Client: The target is the PPPDE domain-containing protein from Rickenella mellea.

Target sequence: MSLNGIYVVTYARTSTGGGLFHWGIVIKTADAVKGVLYHAMQFPAWHYEEREHDFEASQTGVLALKIGNIPARWGPQQFNYLFKQIPVGDTPDFTCRVWVLRAVQLLVANNEAEYVLVCKGIIQCPNVEALEAEVKHKAGPVRNRVMLGGSSSVQISETSS

Starting minibinder: MSEEEKLEEFIAELIKLQTLLIIAEEQYRAGLISKEEYERRRKSLLRFMRIAIQDYLGGYSPD

Predicted structure:
């Protein structure tokens, strides 16, 4: 089953980079050939990147956790305009995970029509810390098998919709 | 993290990956995994050695 929605994604890294995972946001519709990855990259200096991406073809991809549905009128451009405003590398403790948590917070705070903030957000995630914990918990076991050449996992969040 | 701590962590990571390679080879020679499974694990573990080098040198990017 191909991706269809908004996902927090993780990729296996080594501990040499200061963490076991790289984190990002992927959006994909079932009809599209490729998704779009949104994330912060550390090298050569912290910067935001948006690019076409096939998570299922990644050999280091670990978890794709569905956190919500793509609004009917939104495509990659709307997500890019929202995400490109997120501060990158602004603190000594900044990481790609921090960027993703900021992106989740923006998705909670914004709606399909940018000028209408009254009803509900793009996603429903009342506890972002719980989402972060869910990602770590579900990604850990999958990382072990991916390092040995096993497949990634696509799952549905229990803390975000 | 100091440069010395980064180097030590990098060396430790490579040792962990090499250990997993040795284990996979031993399991194959013992008949516990197929040749195909061994080659898949070996290919993946070598990929992660490259990632460890990229992490250490500052060139990491997800695929």
């Amino acid at each position: 089953m191909s991706l269809n929605g908004i996902y927090v994604v993780t990729y296996a890294r080594t501990s040499t980079g200061g963490g076991l995972f790289h984190w990002g946001i992927v959006i994909k519709t079932a009809d599209a050939v490729k998704g779009v990855l949104y994330h912060a990259m550390q090298f050569p200096a912290w910067h935001y990147e948006e690019r076409e991406h096939d998570f299922e073809a990644s050999q280091t991809g670990v978890l794709a956790l569905k956190i919500g549905n793509i609004p009917a009128r939104w495509g990659p451009q709307q997500f890019n305009y929202l995400f490109k405003q997120i501060p990158v590398g602004d603190t000594p403790d900044f990481t790609c995970r921090v960027w993703v948590l900021r992106a989740v917070q923006l998705l909670v705070a914004n709606n399909e029509a940018e000028y209408v903030l009254v009803c509900k957000g793009i996603i429903q995630c009342p506890n972002v810390e719980a989402l972060e914990a869910e990602v770590k918990h579900k990604a850990g076991p999958v990382r072990n098998r991916v390092m040995l050449g096993g497949s990634s996992s696509v799952q549905i969040s229990e803390t975000s919709s | 993290m100091s440069e010395e701590e980064k180097l030590e962590e990098f060396i430790a990571e490579l040792i962990k990956l090499q250990t997993l390679l040795i284990i996979a080879e031993e399991q194959y020679r013992a008949g516990l995994i197929s040749k195909e499974e061994y080659e898949r694990r070996r290919k993946s573990l070598l990929r992660f050695m490259r990632i460890a080098i990229q992490d250490y040198l500052g060139g990491y990017s997800p695929d």

Consultant: All structures and binding effects here come from computer prediction, not from laboratory measurement.

Client: What happens if binder Arg41 goes to Gln, Ser44 to Pro and Asp63 to Tyr?

Consultant: Arg41 rests on target Leu148, Ser44 hydrogen bonds to the target backbone nearby, and Asp63 bonds to target Ser58, Gln59 and Thr60. Computed binding goes down sharply. Gln41 loses its contact, Pro44 keeps only packing, and Tyr63 shifts toward target His39 and Glu49. Proline may also distort the second helix. The starting design remains the parent.

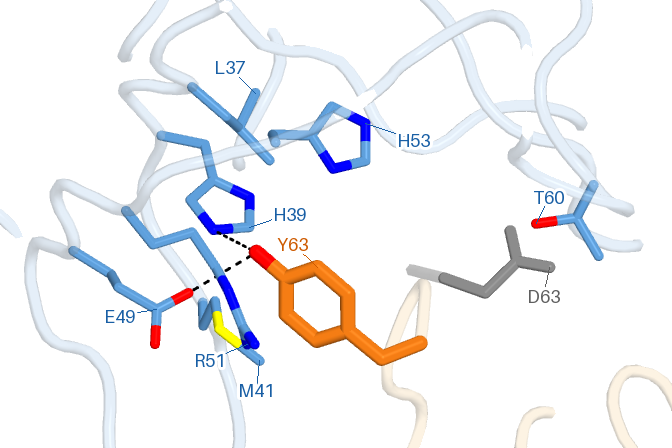
Asp63 to Tyr near target His39, Glu49 and Thr60, with the old side chain gray, the new one orange and target residues blue. The close-ups each come from a single predicted structure, whose polar contacts are dashed; the text goes by what most predictions agree on, which may be fewer bonds.

Client: And Leu45 to Asn with Ala52 to Pro?

Consultant: Leu45 packs against target Leu148, and Ala52 against target Thr14. This design is expected to be a much weaker binder. Polar Asn45 gives up the hydrophobic contact. Pro52 still meets Thr14, but binder Asp55 loses its bond to that residue's backbone, perhaps because proline strains the helix.

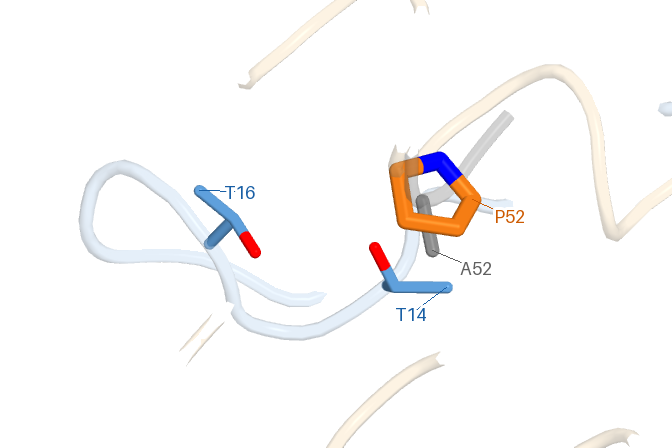
Ala52 to Pro beside target Thr14 and Thr16.

Client: How about Glu13 to Asp, Phe48 to Met and Pro62 to Arg?

Consultant: Glu13 touches target Thr14 and Ser15, Phe48 lies against target Ala12 and Met147, and Pro62 nestles among target Tyr11, His22 and His39. The design underperforms badly in silico. It has no reliable placement on the target, so contacts cannot explain the loss.

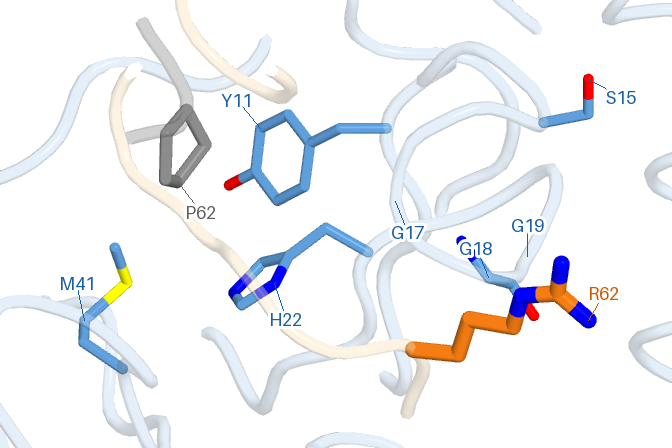
Pro62 to Arg, overlaid on the parent's pose, near target Tyr11, His22 and Met41.

Client: What about Phe48 to Leu, Ile51 to Ala and Tyr56 to Glu?

Consultant: Alongside Phe48, Ile51 leans on target Arg13, while Tyr56 grazes target Thr16. These mutations are predicted to diminish binding greatly. The binding position is again uncertain, though shrinking two hydrophobic side chains on one helix face plausibly leaves a gap.

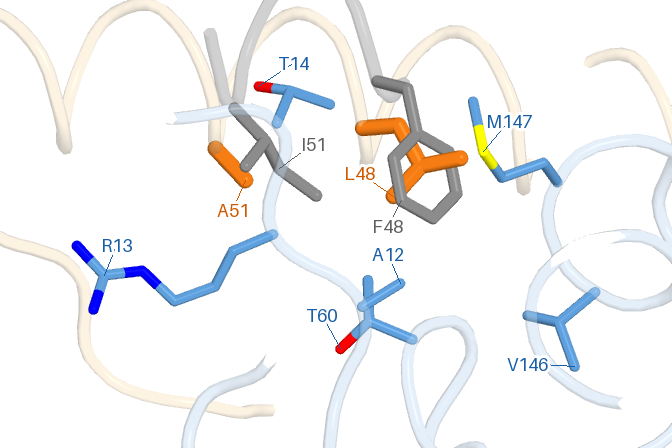
Phe48 to Leu and Ile51 to Ala, with target Ala12, Arg13 and Met147.

Client: Suppose Glu9 goes to Leu and Gly59 to Glu?

Consultant: Glu9, in the first helix, meets target Ser15 and Thr16, and Gly59, in the tail, skims target Phe43. The design outperforms the parent in silico and replaces it. Leu9 makes little contact, but Glu59 now lies against Phe43, and binder Lys6 and Phe10 gain contacts with Thr16. Added tail packing or a better-seated helix could be responsible.

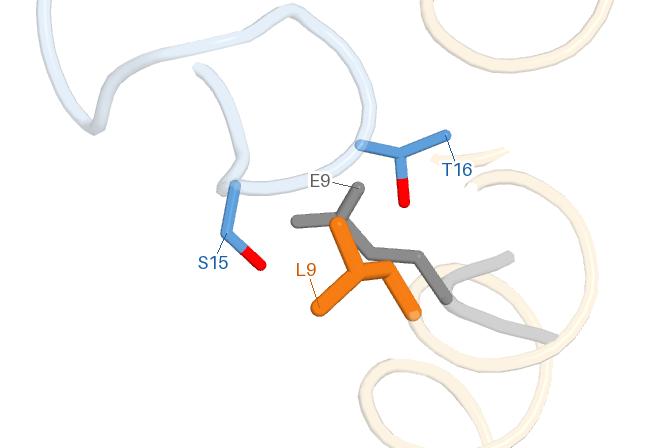
Glu9 to Leu beside target Ser15 and Thr16.

Client: What of Ala30 to Ser, Ser44 to Gly and Ser61 to Thr?

Consultant: Ala30 has no lasting target contact, Ser44 bonds to the backbone of target Val146, Met147 and Gly149, and Ser61 brushes target Met41. Computed binding goes up, making this the new parent. Ser30 stays clear of the target, and Thr61 packs against Met41. Gly44 gives up the serine's bonds, but binder Arg40 and Leu45 gain bonds to the backbone of target Leu148 and Met147, respectively. Glycine may let the helix settle closer, though its contribution is not isolated.

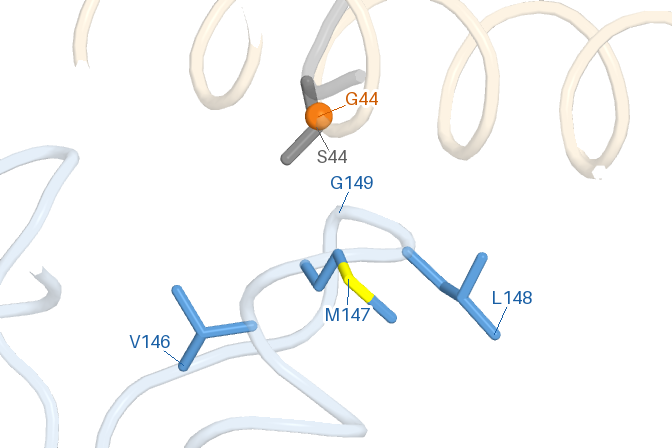
Ser44 to Gly facing target Val146, Met147, Leu148 and Gly149.

Client: And Gly44 to Leu, Leu45 to Glu and Ile51 to Phe?

Consultant: Gly44 and Leu45 face the target around Met147 and Leu148, while Ile51 fits against target Ala12, Arg13 and Thr60. A much weaker binder is expected. Leu44 meets target Gly149, Glu45 loses its contacts, and Phe51 retains only Thr60. Extra bulk and a charge beside Leu148 probably spoil the close fit.

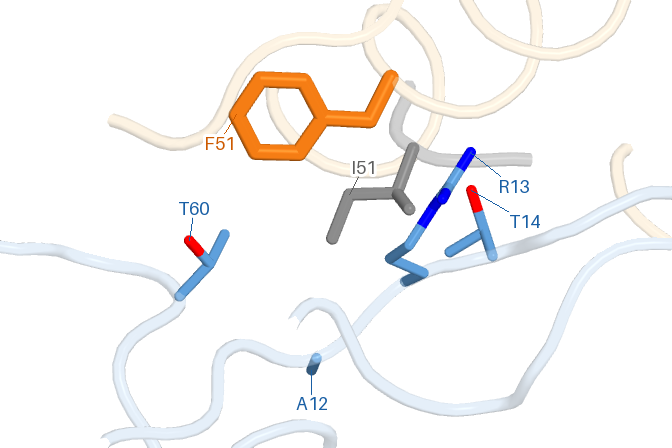
Ile51 to Phe among target Ala12, Arg13 and Thr60.

Client: How do Phe10 to Lys, Ala52 to Gln and Glu59 to Ala fare?

Consultant: Phe10's backbone bonds to target Thr16, Ala52 scarcely reaches target Thr14, and Glu59 rests on target Phe43. The design underperforms in silico. Lys10 and Gln52 both hydrogen bond to Thr14, but Asp55 loses its bond to that residue's backbone and Ala59 only grazes Phe43. The new bonds apparently fail to repay the losses.

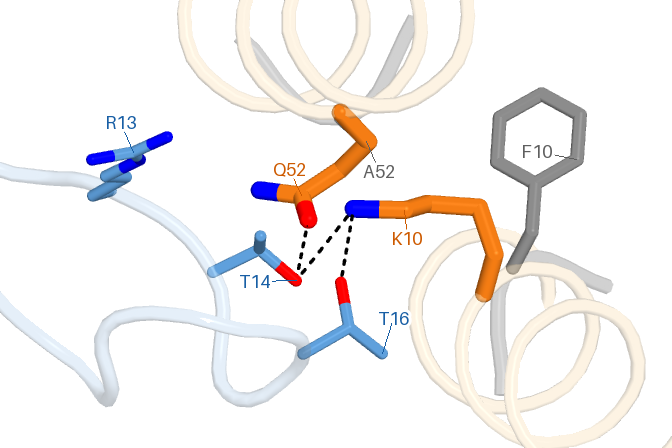
Ala52 to Gln and Phe10 to Lys near target Thr14 and Thr16.

Client: What about Leu20 to Phe, Arg47 to Glu and Phe48 to Glu?

Consultant: Leu20 touches target Met147, and Arg47 lies along target Gln59 and Thr60. In this parent, Phe48 contacts target Ala12, Arg143, Val146 and Met147. Computed binding drops steeply. No dependable pose emerges, but burying a carboxylate in Phe48's largely nonpolar site would likely be costly.

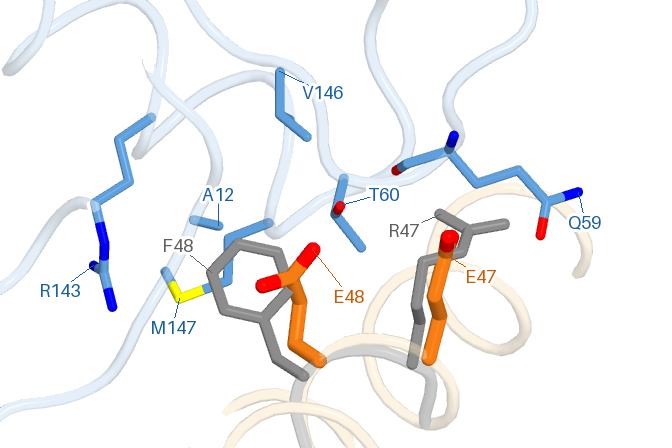
Phe48 to Glu and Arg47 to Glu, overlaid on the parent's pose, near target Gln59, Thr60 and Met147.

Client: And tryptophans, Phe48 to Trp and Glu59 to Trp?

Consultant: Phe48 sits between target Ala12 and the helix carrying Met147, and Glu59 meets target Phe43. The pair is predicted to diminish binding substantially. Trp59 keeps Phe43, but Trp48 loses target Val146, and binder Leu17 and Ile51 lose Met147 and Ala12, respectively. The larger ring at 48 may push its neighbors away.

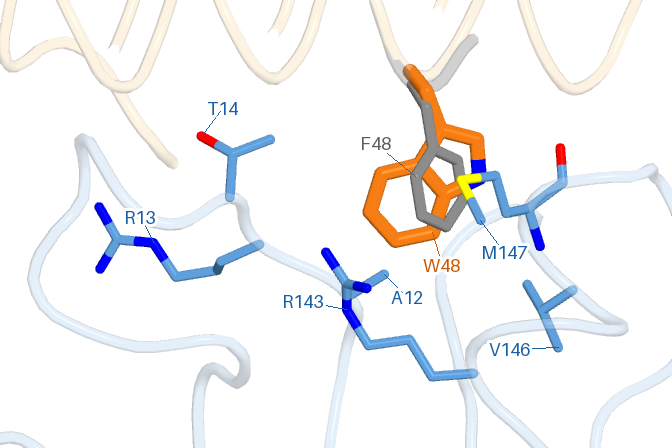
Phe48 to Trp among target Ala12, Arg143, Val146 and Met147.

Client: What follows from Glu13 to Asp, Leu17 to Phe and Tyr60 to Trp?

Consultant: Glu13 touches target Thr14, Leu17 touches target Met147, and Tyr60 rests on target Arg13 and His22 while bonding to Ala12's backbone. Computed binding is essentially unchanged, so the parent stays. Asp13 bonds to target Ser15, Phe17 adds Thr14, and Trp60 trades its hydrogen bond for packing on target Tyr11 and Met41. Gains and losses seem to cancel.

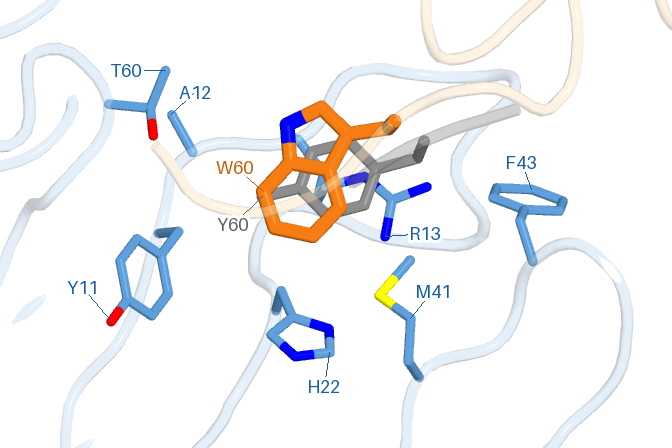
Tyr60 to Trp beside target Tyr11, Arg13, His22 and Met41.

Client: How about Leu20 to Trp, Phe48 to Asp and Gly58 to Arg?

Consultant: Leu20 and Phe48 share target Met147, and Gly58 skims target Phe43. In silico, the design underperforms by a wide margin. Without a trustworthy pose the cause is uncertain, though short, charged aspartate is a poor substitute for a hydrophobic ring.

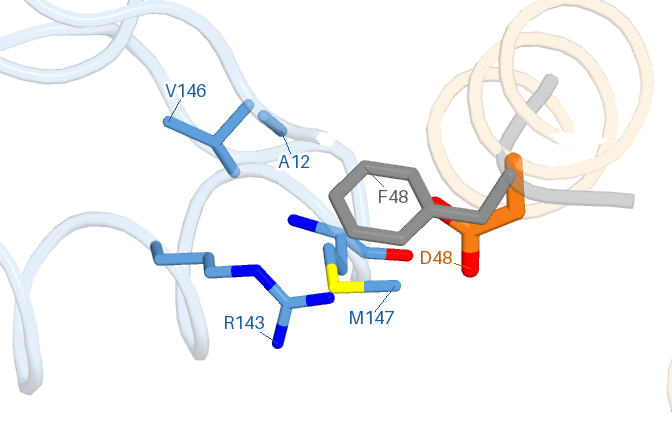
Phe48 to Asp near target Ala12, Val146 and Met147.

Client: And Phe48 to Gln with Glu59 to Phe?

Consultant: Phe48 bridges target Ala12 and the Met147 helix, while Glu59 lies on target Phe43. This is expected to be a far weaker binder. Phe59 keeps its contact, and Gln48 bonds to Met147's backbone but loses target Ala12, Arg143 and Val146. Hydrogen bonding apparently cannot replace the ring's packing.

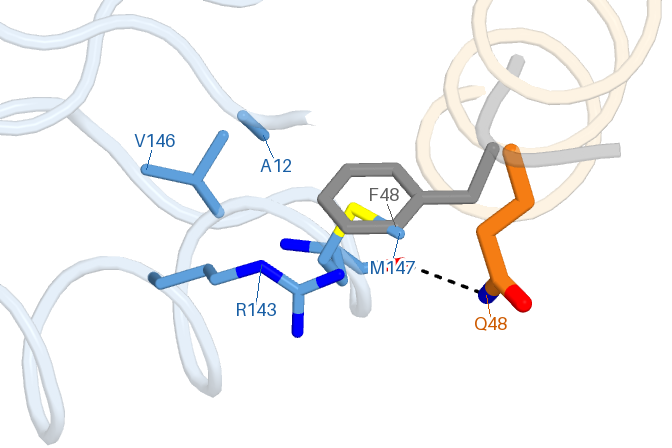
Phe48 to Gln with target Ala12, Arg143, Val146 and Met147.

Client: What about Leu9 to His, Phe10 to Thr and Pro62 to Trp?

Consultant: Leu9 brushes target Ser15 and Thr16, Phe10 bonds to Thr16, and Pro62 fits among target Tyr11, His22, His39 and Met41. Computed binding goes down a long way. His9 remains marginal, Thr10 disengages, and Trp62 loses His39. Binder Asp55 also loses packing on target Thr16 and Gly17. The tail's pocket may suit compact proline better.

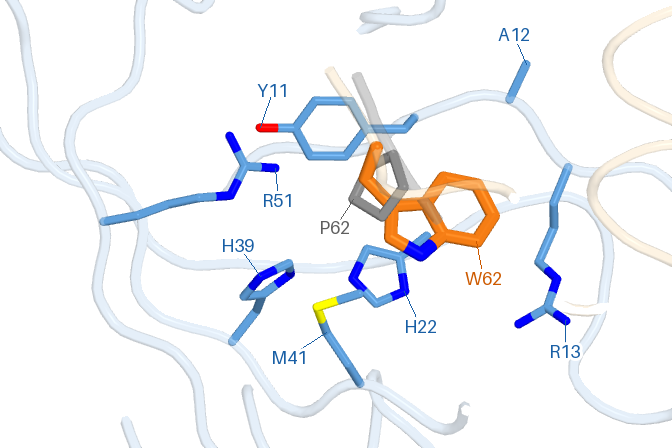
Pro62 to Trp among target Tyr11, His22, His39 and Met41.

Client: Suppose Leu45 goes to Phe, Phe48 to Met and Tyr56 to Arg?

Consultant: Leu45 contacts target Met147 and Leu148, Phe48 fills the neighboring site, and Tyr56 rests on target Thr16. The combination is predicted to diminish binding. Phe45 keeps Leu148 but loses the backbone bond to Met147. Met48 gains target Arg13 but loses Arg143 and Val146, and Arg56 disengages. Hydrophobic character alone seems insufficient without the matching shape.

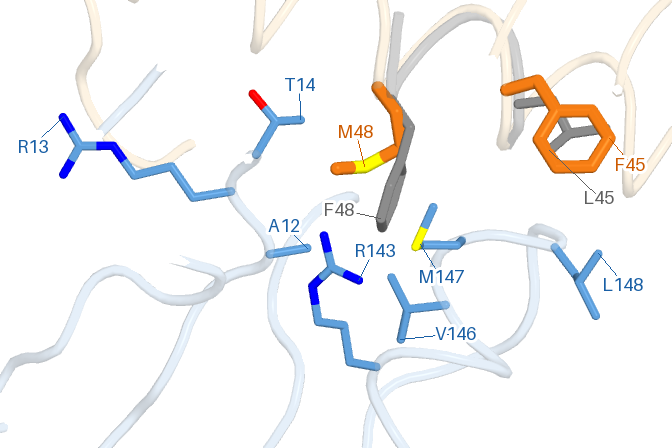
Phe48 to Met and Leu45 to Phe near target Ala12, Met147 and Leu148.

Client: And Arg41 to Ile with Thr61 to Lys?

Consultant: Arg41 packs against target Leu148, and Thr61 against target Met41. The design performs about like the parent in silico and is not carried forward. Both contacts survive, and Lys61 also reaches target Phe43. These positions probably need packing more than a particular charge.

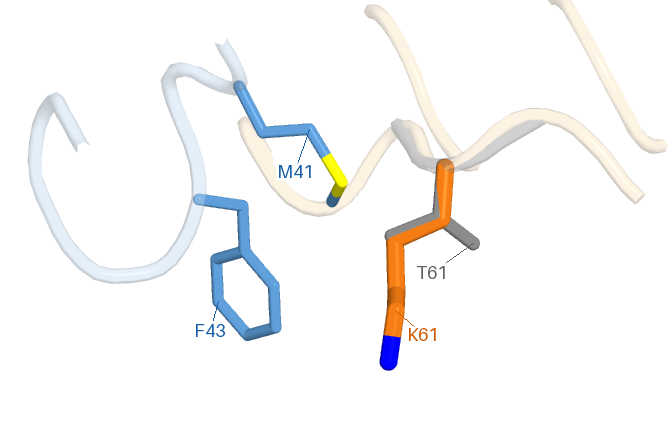
Thr61 to Lys beside target Met41 and Phe43.

Client: Which design comes out best, and what does this target want?

Consultant: The best carries Glu9 to Leu, Ala30 to Ser, Ser44 to Gly, Gly59 to Glu and Ser61 to Thr. It is expected to be a much stronger binder than the start, and its interface is confidently modelled.

Final sequence: MSEEEKLELFIAELIKLQTLLIIAEEQYRSGLISKEEYERRRKGLLRFMRIAIQDYLGEYTPD

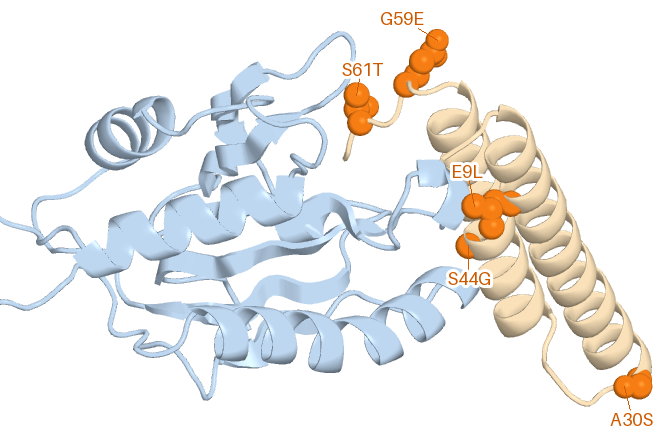
The whole final complex, with the target pale blue, the binder pale orange and side chains that differ from the start as orange spheres.

Consultant: Mutations always came in groups, so individual preferences are inferences. Along the second helix, the predictions favor Phe48 between target Ala12 and Met147, since every design replacing it loses computed binding. They also favor medium-sized hydrophobic Leu45 and Ile51, and tiny Gly44 against the target backbone. Asp55, never mutated, forms a salt bridge with target Arg13 and bonds to Thr14. On the first helix, Phe10 contacts target Thr16, while Leu17 and Leu20 cover target Met147.

In the tail, the predictions favor a side chain at 59 that reaches target Phe43, an aromatic ring at 60, compact Pro62 against target Tyr11 and His22, and Asp63 bonding to target Ser58 and Thr60. Positions 41 and 61 appear more flexible. The predictions argue against proline within the second helix, polar or charged residues at 45 and 48, and extra bulk at 44, 48, 51 or 62.